The target was prefoldin subunit beta from Candidatus Parvarchaeota, or possibly one domain of it: MNKEEEYETLRQQLQLNTAQKQNLQLQYNELKKTLEEVEKTPDSEELYELVGQILIKKDKKTILEGLKDKVDIIEFRLKSVDKALSSDTQKLQELQKELDKSE

The starting binder was a nanobody (VHH): DVQLVESGGGLVQAGGSLRLSCAASGFPVSSYGMYWGRQAPGKGREWVSGITGSRGVTAYASSVKGRFTISRDNAKNTLYLQMNNLKPEDTALYYCARRNHSRGYGDNQDYWGQGTQVTVSS

The site lay on the target's helices, taking in Tyr28, Lys32 and a stretch from Glu65 to Lys83, where acidic residues and lysines flanked the nonpolar Ile73, Phe76 and Leu78. Numbering is sequential along each chain and follows no antibody scheme. All structures were predicted, and each replacement's effect was judged from a computed score for the interface, with nothing measured.

In the starting model, the binder's CDR2 lay against target Glu65, Asp69, Asp72 and Ile73, while binder Tyr35 in CDR1 and Trp47 in the framework covered target Phe76 and Lys79. From CDR3, Arg99 and Asp110 formed salt bridges with target Glu75 and Lys79 respectively, and Tyr105 reached from target Tyr28 to Asp82. Each mutant was compared with the template, meaning the best design up to that point.

The first mutant combined Thr52→Tyr and Ser54→His in CDR2, and its predicted affinity was far lower. Binder Thr52 had hydrogen-bonded to target Asp69 and rested against Asp69, Asp72 and Ile73. Binder Ser54 had touched target Glu65 and bonded to Asp69 through its backbone. The mutant could not be placed reliably on the target. Two rings may have been too bulky for this close-fitting loop, though the pair did not show which was responsible.

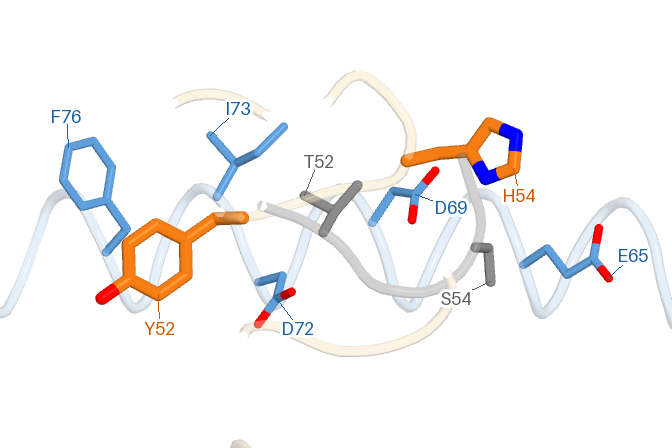
Thr52→Tyr and Ser54→His, with old side chains in gray, new ones in orange, and target Glu65, Asp69, Asp72, Ile73 and Phe76 in blue. Here and below, any dashes link polar atoms that lie close in one sampled model; the discussion ignores those that don't recur across predictions.

Gly33→Asn in CDR1, together with Tyr105→His in CDR3, was far inferior by the score. Binder Gly33 had only grazed target Asp72, whereas Tyr105 had lain against target Tyr28, Glu75 and Leu78 and made hydrogen bonds to Tyr28, Asp82 and the Lys79 backbone. No dependable arrangement of the complex emerged, and the loss could not be assigned to either replacement.

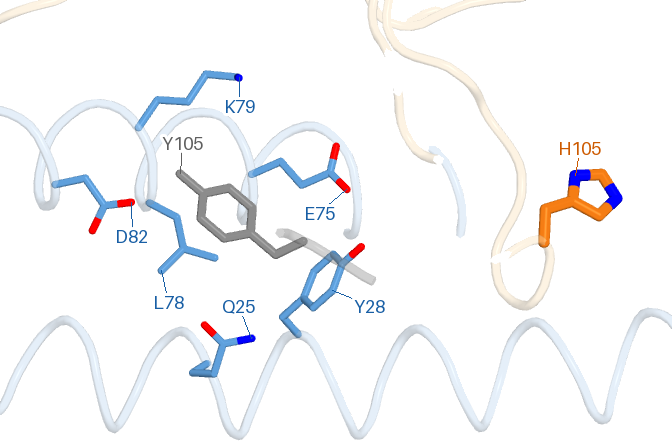
Tyr105→His, superimposed on the template's pose, with target Tyr28, Glu75, Leu78, Lys79 and Asp82.

Gly33→Tyr alone also gave a far lower predicted affinity. The binder's placement was again uncertain. Glycine's faint contact with target Asp72 evidently understated its importance: having no side chain, it probably let CDR1 approach the helix more closely than a tyrosine would allow.

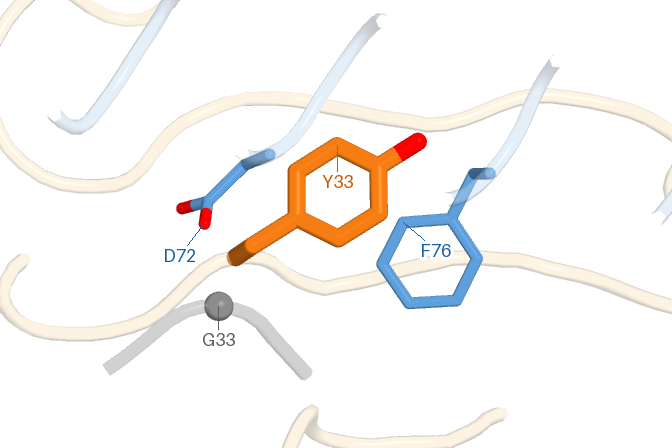
Gly33→Tyr beside target Asp72 and Phe76.

Arg103→Tyr in CDR3 left predicted affinity about the same, and the template was retained. Both side chains only skimmed target Tyr28 and Lys32, suggesting a peripheral position where neither a charge nor a ring had much to do. Elsewhere, binder Thr52 lost its hydrogen bond to target Asp69 at no evident cost.

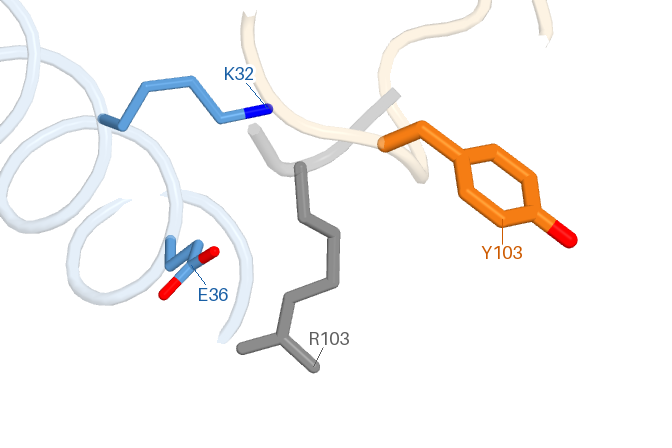
Arg103→Tyr with target Lys32 and Glu36.

With Thr52→Asn, the mutant was far inferior by the score. The threonine's contacts with target Asp69, Asp72 and Ile73 gave way to a complex too uncertain to interpret. Asparagine can also form hydrogen bonds, so polarity alone seemed insufficient. Threonine's compact, branched shape and methyl group may have mattered more.

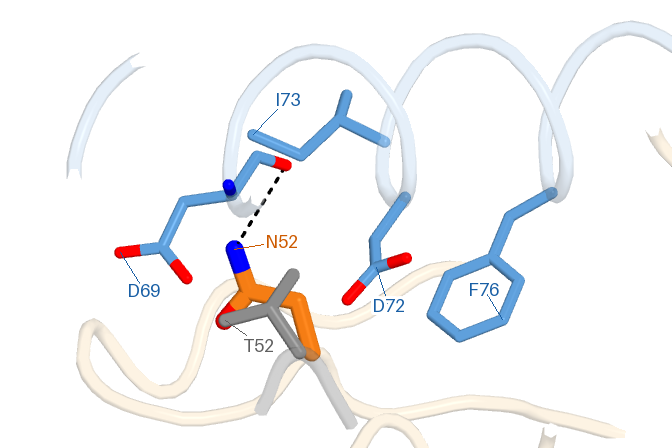
Thr52→Asn among target Asp69, Asp72, Ile73 and Phe76.

Thr52→His lowered predicted affinity sharply as well. No trustworthy binding geometry replaced the threonine's fit against the helix. Tyrosine, asparagine and histidine are all larger than threonine, so a shortage of room would account for each mutant at this binder position.

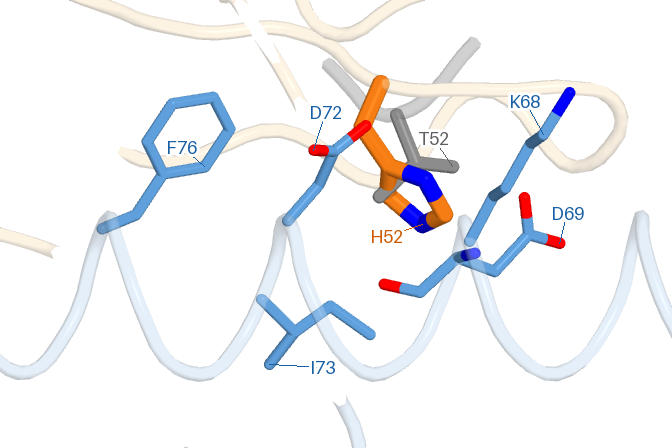
Thr52→His with target Lys68, Asp69, Asp72, Ile73 and Phe76.

Gly33→Asp was far inferior to the template by the score. The prediction did not settle on a position for the binder. A carboxylate next to target Asp72 could have been repelled, but neutral tyrosine had fared badly too, as had the asparagine-containing pair. A need for glycine's small size or backbone freedom was the broader inference.

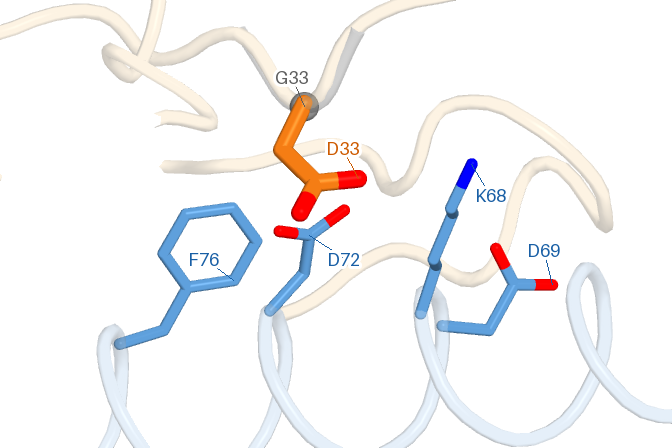
Gly33→Asp, overlaid on the template's pose, with target Lys68, Asp69, Asp72 and Phe76.

Ser102→Leu in CDR3 scored level with the template and was not kept. The serine had brushed target Lys32, and the leucine made only glancing contact with Lys32 and Glu39. The hydrogen bond from binder Thr52 to target Asp69 gave way to one from binder Ser54, binder His101 met target Asp72, and binder Arg99 drew near the like-charged target Lys32. These shifts brought no net benefit.

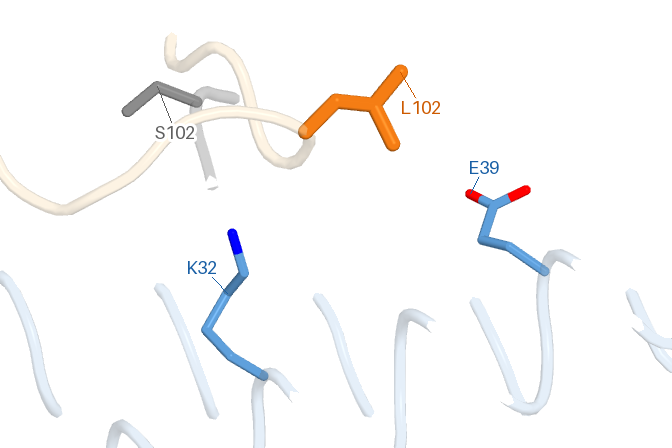
Ser102→Leu near target Lys32 and Glu39.

Arg55→Gln in CDR2 gave a higher predicted affinity, and this mutant became the template. The glutamine kept the backbone hydrogen bond to target Asp69 but lacked the arginine's packing against it. Binder His101 and Tyr105 gained contact with target Asp72 and Lys79 respectively, while binder Thr52 lost its bond to target Asp69 and binder Ser54 parted from target Glu65. Removing a positive charge beside an acidic patch would not usually be expected to help, and these contacts did not clearly explain the gain.

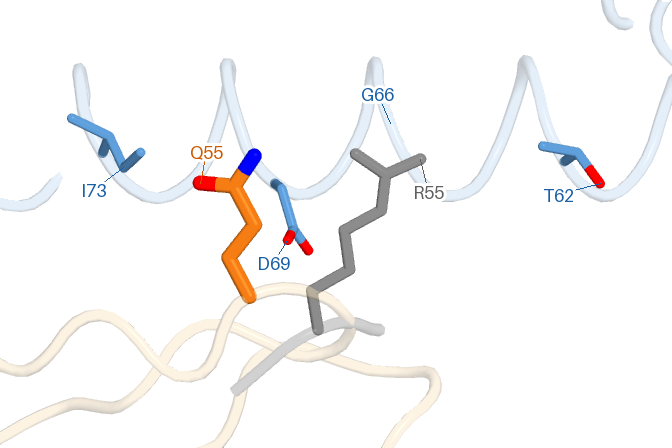
Arg55→Gln with target Thr62, Gly66, Asp69 and Ile73.

Pairing Gly53→Arg in CDR2 with Tyr105→Gln in CDR3 made predicted affinity far lower. In the template, binder Gly53 had made a backbone hydrogen bond to target Asp69, and Tyr105 had engaged target Tyr28, Glu75, Leu78, Lys79 and Asp82. The mutant had no reliable docked structure. Crowding by the arginine and loss of the tyrosine's nonpolar surface were both plausible causes, and they could not be separated.

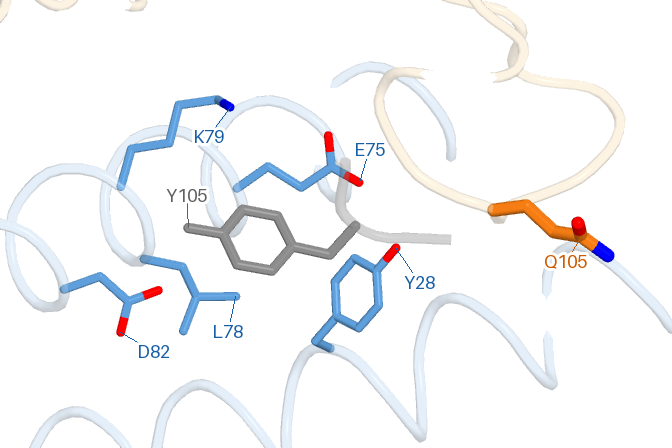
Tyr105→Gln, placed on the template's pose, with target Tyr28, Glu75, Leu78, Lys79 and Asp82.

Tyr105→Ile by itself was about equal by the score, so the tyrosine stayed. Of the position's extensive packing and hydrogen bonds, only packing against target Tyr28 survived. Binder Tyr35 and Arg99 gained contacts with target Phe76 and Asp72 respectively, while binder Gly33 and Thr52 lost some. The tyrosine's polar network thus appeared dispensable, at least with a hydrophobic substitute. This cast suspicion on the glycine replacements in the two pairs involving position 105, without clearing histidine or glutamine.

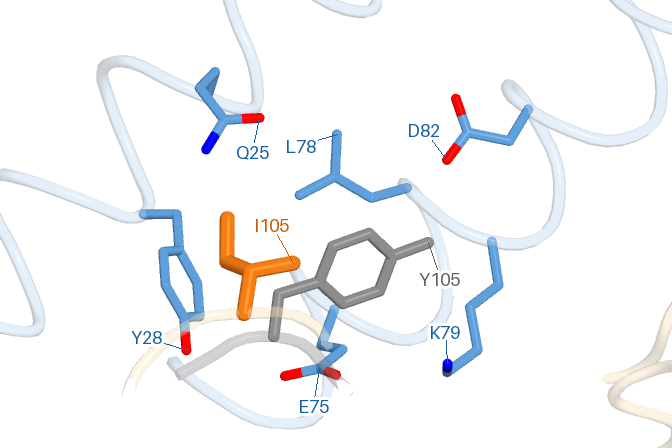
Tyr105→Ile with target Tyr28, Glu75, Leu78, Lys79 and Asp82.

After Gln55→Tyr, predicted affinity was essentially unchanged, and glutamine was retained. The tyrosine preserved the backbone bond to target Asp69 and also leaned on that residue. Extra packing appeared from binder Tyr35 to target Phe76 and Lys79, and from binder Glu46 to target Lys83. Since two quite different neutral residues performed alike, the earlier gain may have come from removing arginine.

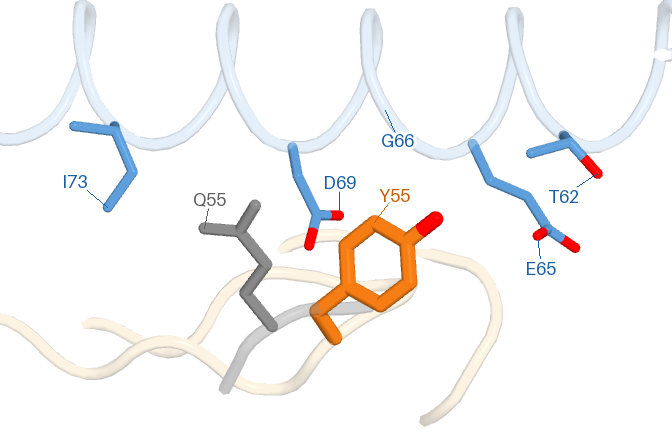
Gln55→Tyr with target Thr62, Glu65, Gly66, Asp69 and Ile73.

Tyr32→Phe in the binder's CDR1 made no appreciable difference to the score and was set aside. Neither ring held a steady contact with the target, so the hydroxyl probably contributed little to the interface. Binder Ser54 regained its contact with target Glu65.

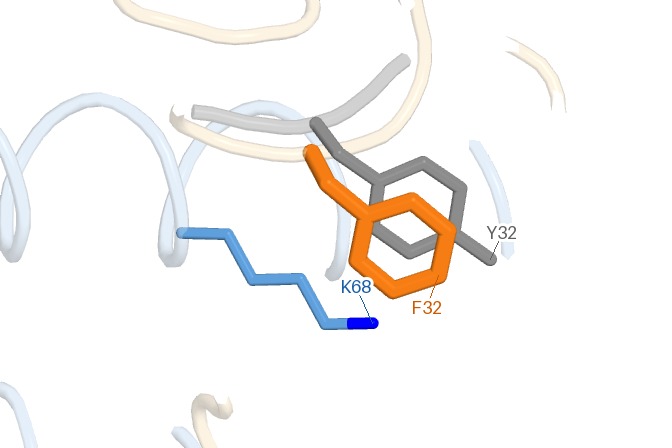
Tyr32→Phe near target Lys68.

Met34→Thr in CDR1 with Arg99→Leu in CDR3 was superior by the score, and both replacements joined Gln55 in the template. Binder Arg99 had formed a salt bridge with target Glu75, but had also sat close to the positive target Lys32. Leucine instead nestled against target Asp72, Glu75 and Phe76. Binder position 34 went from no steady contact to a light touch on target Phe76. Nearby, binder Tyr35 gained packing against target Phe76 and Lys79, and binder Thr52 recovered its bond to target Asp69, although CDR2 lost other contacts. Exchanging a conflicted charge for nonpolar packing was a plausible explanation, but neither replacement was tested alone.

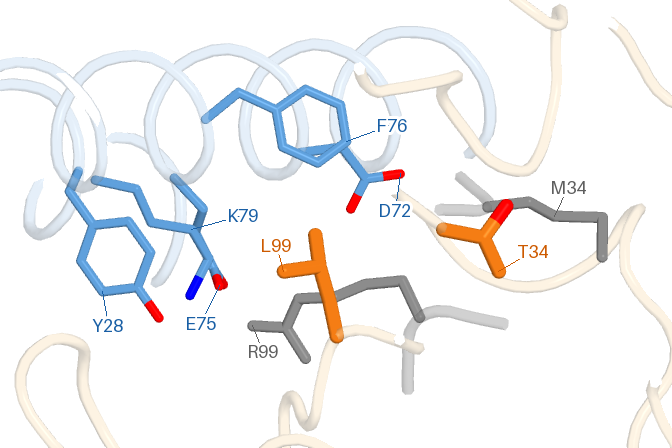
Arg99→Leu and Met34→Thr with target Tyr28, Asp72, Glu75, Phe76 and Lys79.

Arg103→Ser matched the new template in predicted affinity and was not adopted. The arginine had only grazed target Tyr28, and the serine made no lasting contact. As with tyrosine earlier, the side chain at this binder position seemed to matter little.

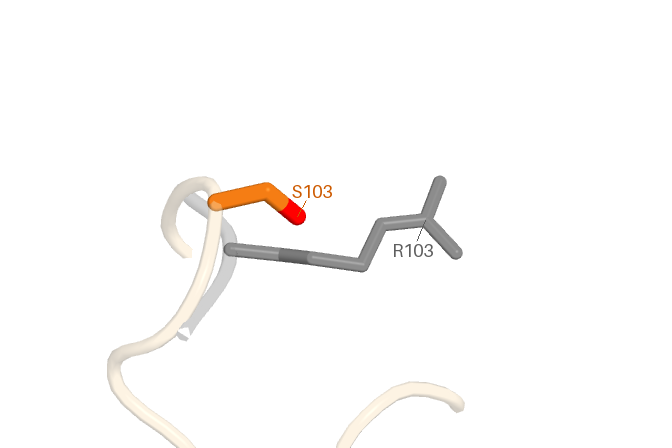
Arg103→Ser, with no target residue close enough to be drawn.

Val57→Leu in CDR2 was comparable by the score, and valine remained. Valine had lightly touched target Asp69 and Ile73, whereas leucine brushed only Asp69, so the longer side chain apparently found nothing to fill. Binder Arg103 added a backbone hydrogen bond to target Tyr28.

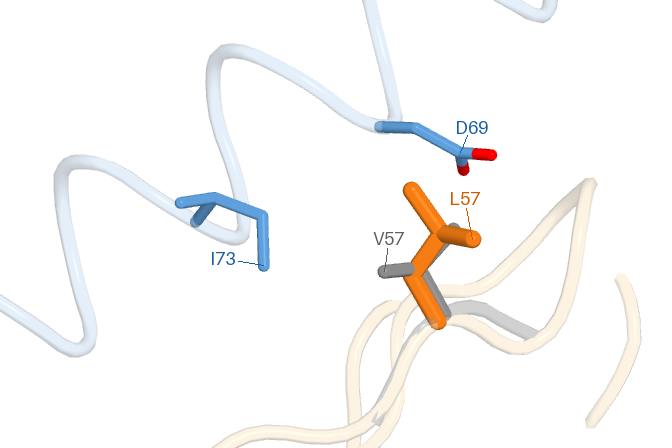
Val57→Leu beside target Asp69 and Ile73.

With Gly104→Arg in CDR3, predicted affinity held steady, and the template did not change. Both residues made only marginal contact with target Tyr28. Binder Ser102 gained backbone hydrogen bonds to target Tyr28 and Lys32, and binder Arg103 a salt bridge with target Glu36, while binder Tyr105 lost its bond to the target's Lys79 backbone. Unlike binder Gly33, this glycine seemed to have room for a large substitute.

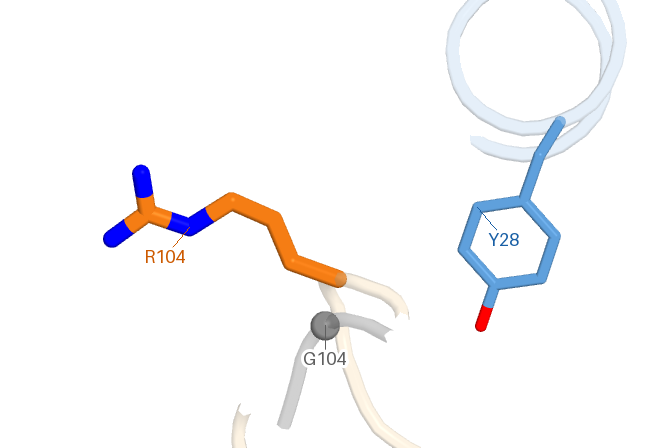
Gly104→Arg near target Tyr28.

His101→Arg in CDR3 was on a par with the template by the score and was not carried forward. The histidine had hydrogen-bonded to target Asp72 and, through its backbone, to target Lys32. The arginine formed a salt bridge with Asp72 but also lay against target Lys68, whose like charge may have cancelled the benefit. Binder Tyr105 again lost its bond to the target's Lys79 backbone.

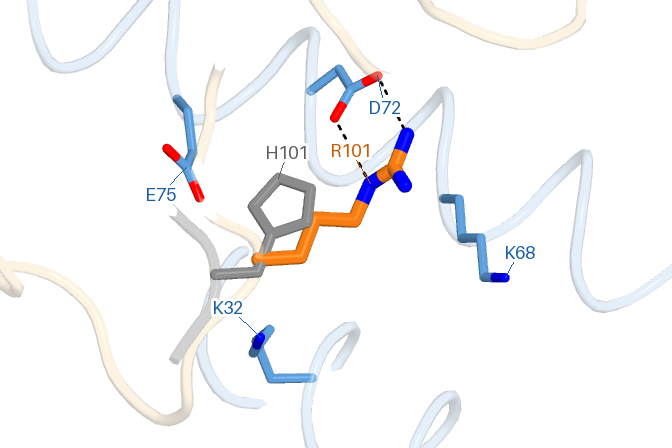
His101→Arg with target Lys32, Lys68, Asp72 and Glu75.

The best design overall carried Met34→Thr, Arg55→Gln and Arg99→Leu: DVQLVESGGGLVQAGGSLRLSCAASGFPVSSYGTYWGRQAPGKGREWVSGITGSQGVTAYASSVKGRFTISRDNAKNTLYLQMNNLKPEDTALYYCARLNHSRGYGDNQDYWGQGTQVTVSS

Its predicted affinity was far higher than that of the starting nanobody, although the modelled interface was only moderately confident.

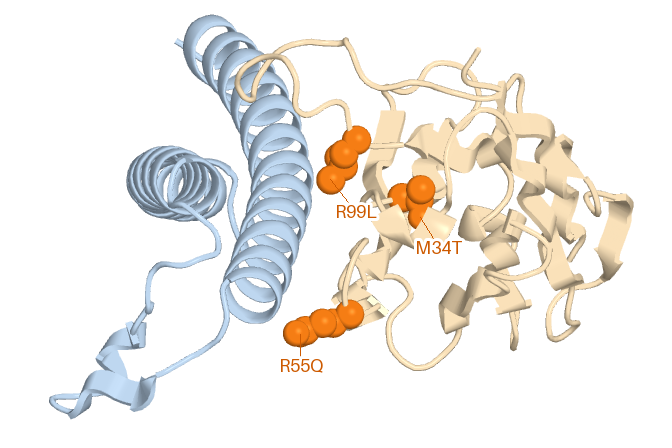
The whole final complex, with the target in pale blue, the binder in pale orange and the side chains that differ from the start as orange spheres.

Taken together, the predictions favored small binder residues against target Asp69, Asp72 and Ile73. Binder Gly33 and Thr52 were the clearest cases, since every larger substitute tried was strongly disfavored. Binder Gly53 and Ser54 supplied backbone hydrogen bonds to the same aspartates and also looked best left small, though they were changed only in pairs. At binder position 55, neutral glutamine was preferred to arginine, and tyrosine served about as well as glutamine.

Around target Phe76, the favored design presented a nonpolar surface of binder Tyr35, Trp47 and Leu99, with Thr34 alongside, while binder Asp110 paired with target Lys79. The case for binder Tyr35, Trp47 and Asp110 rested on contacts alone, as they were never replaced. Binder position 105 accepted tyrosine or isoleucine against target Tyr28, and position 101 accepted histidine or arginine as a partner for target Asp72. Replacements at binder positions 32, 57 and 102 to 104 were tolerated without benefit. Above all, the predictions argued against adding bulk where CDR1 and CDR2 came closest to the helix, and they gave no reward for added positive charge, perhaps because this target's acidic residues had lysines close by.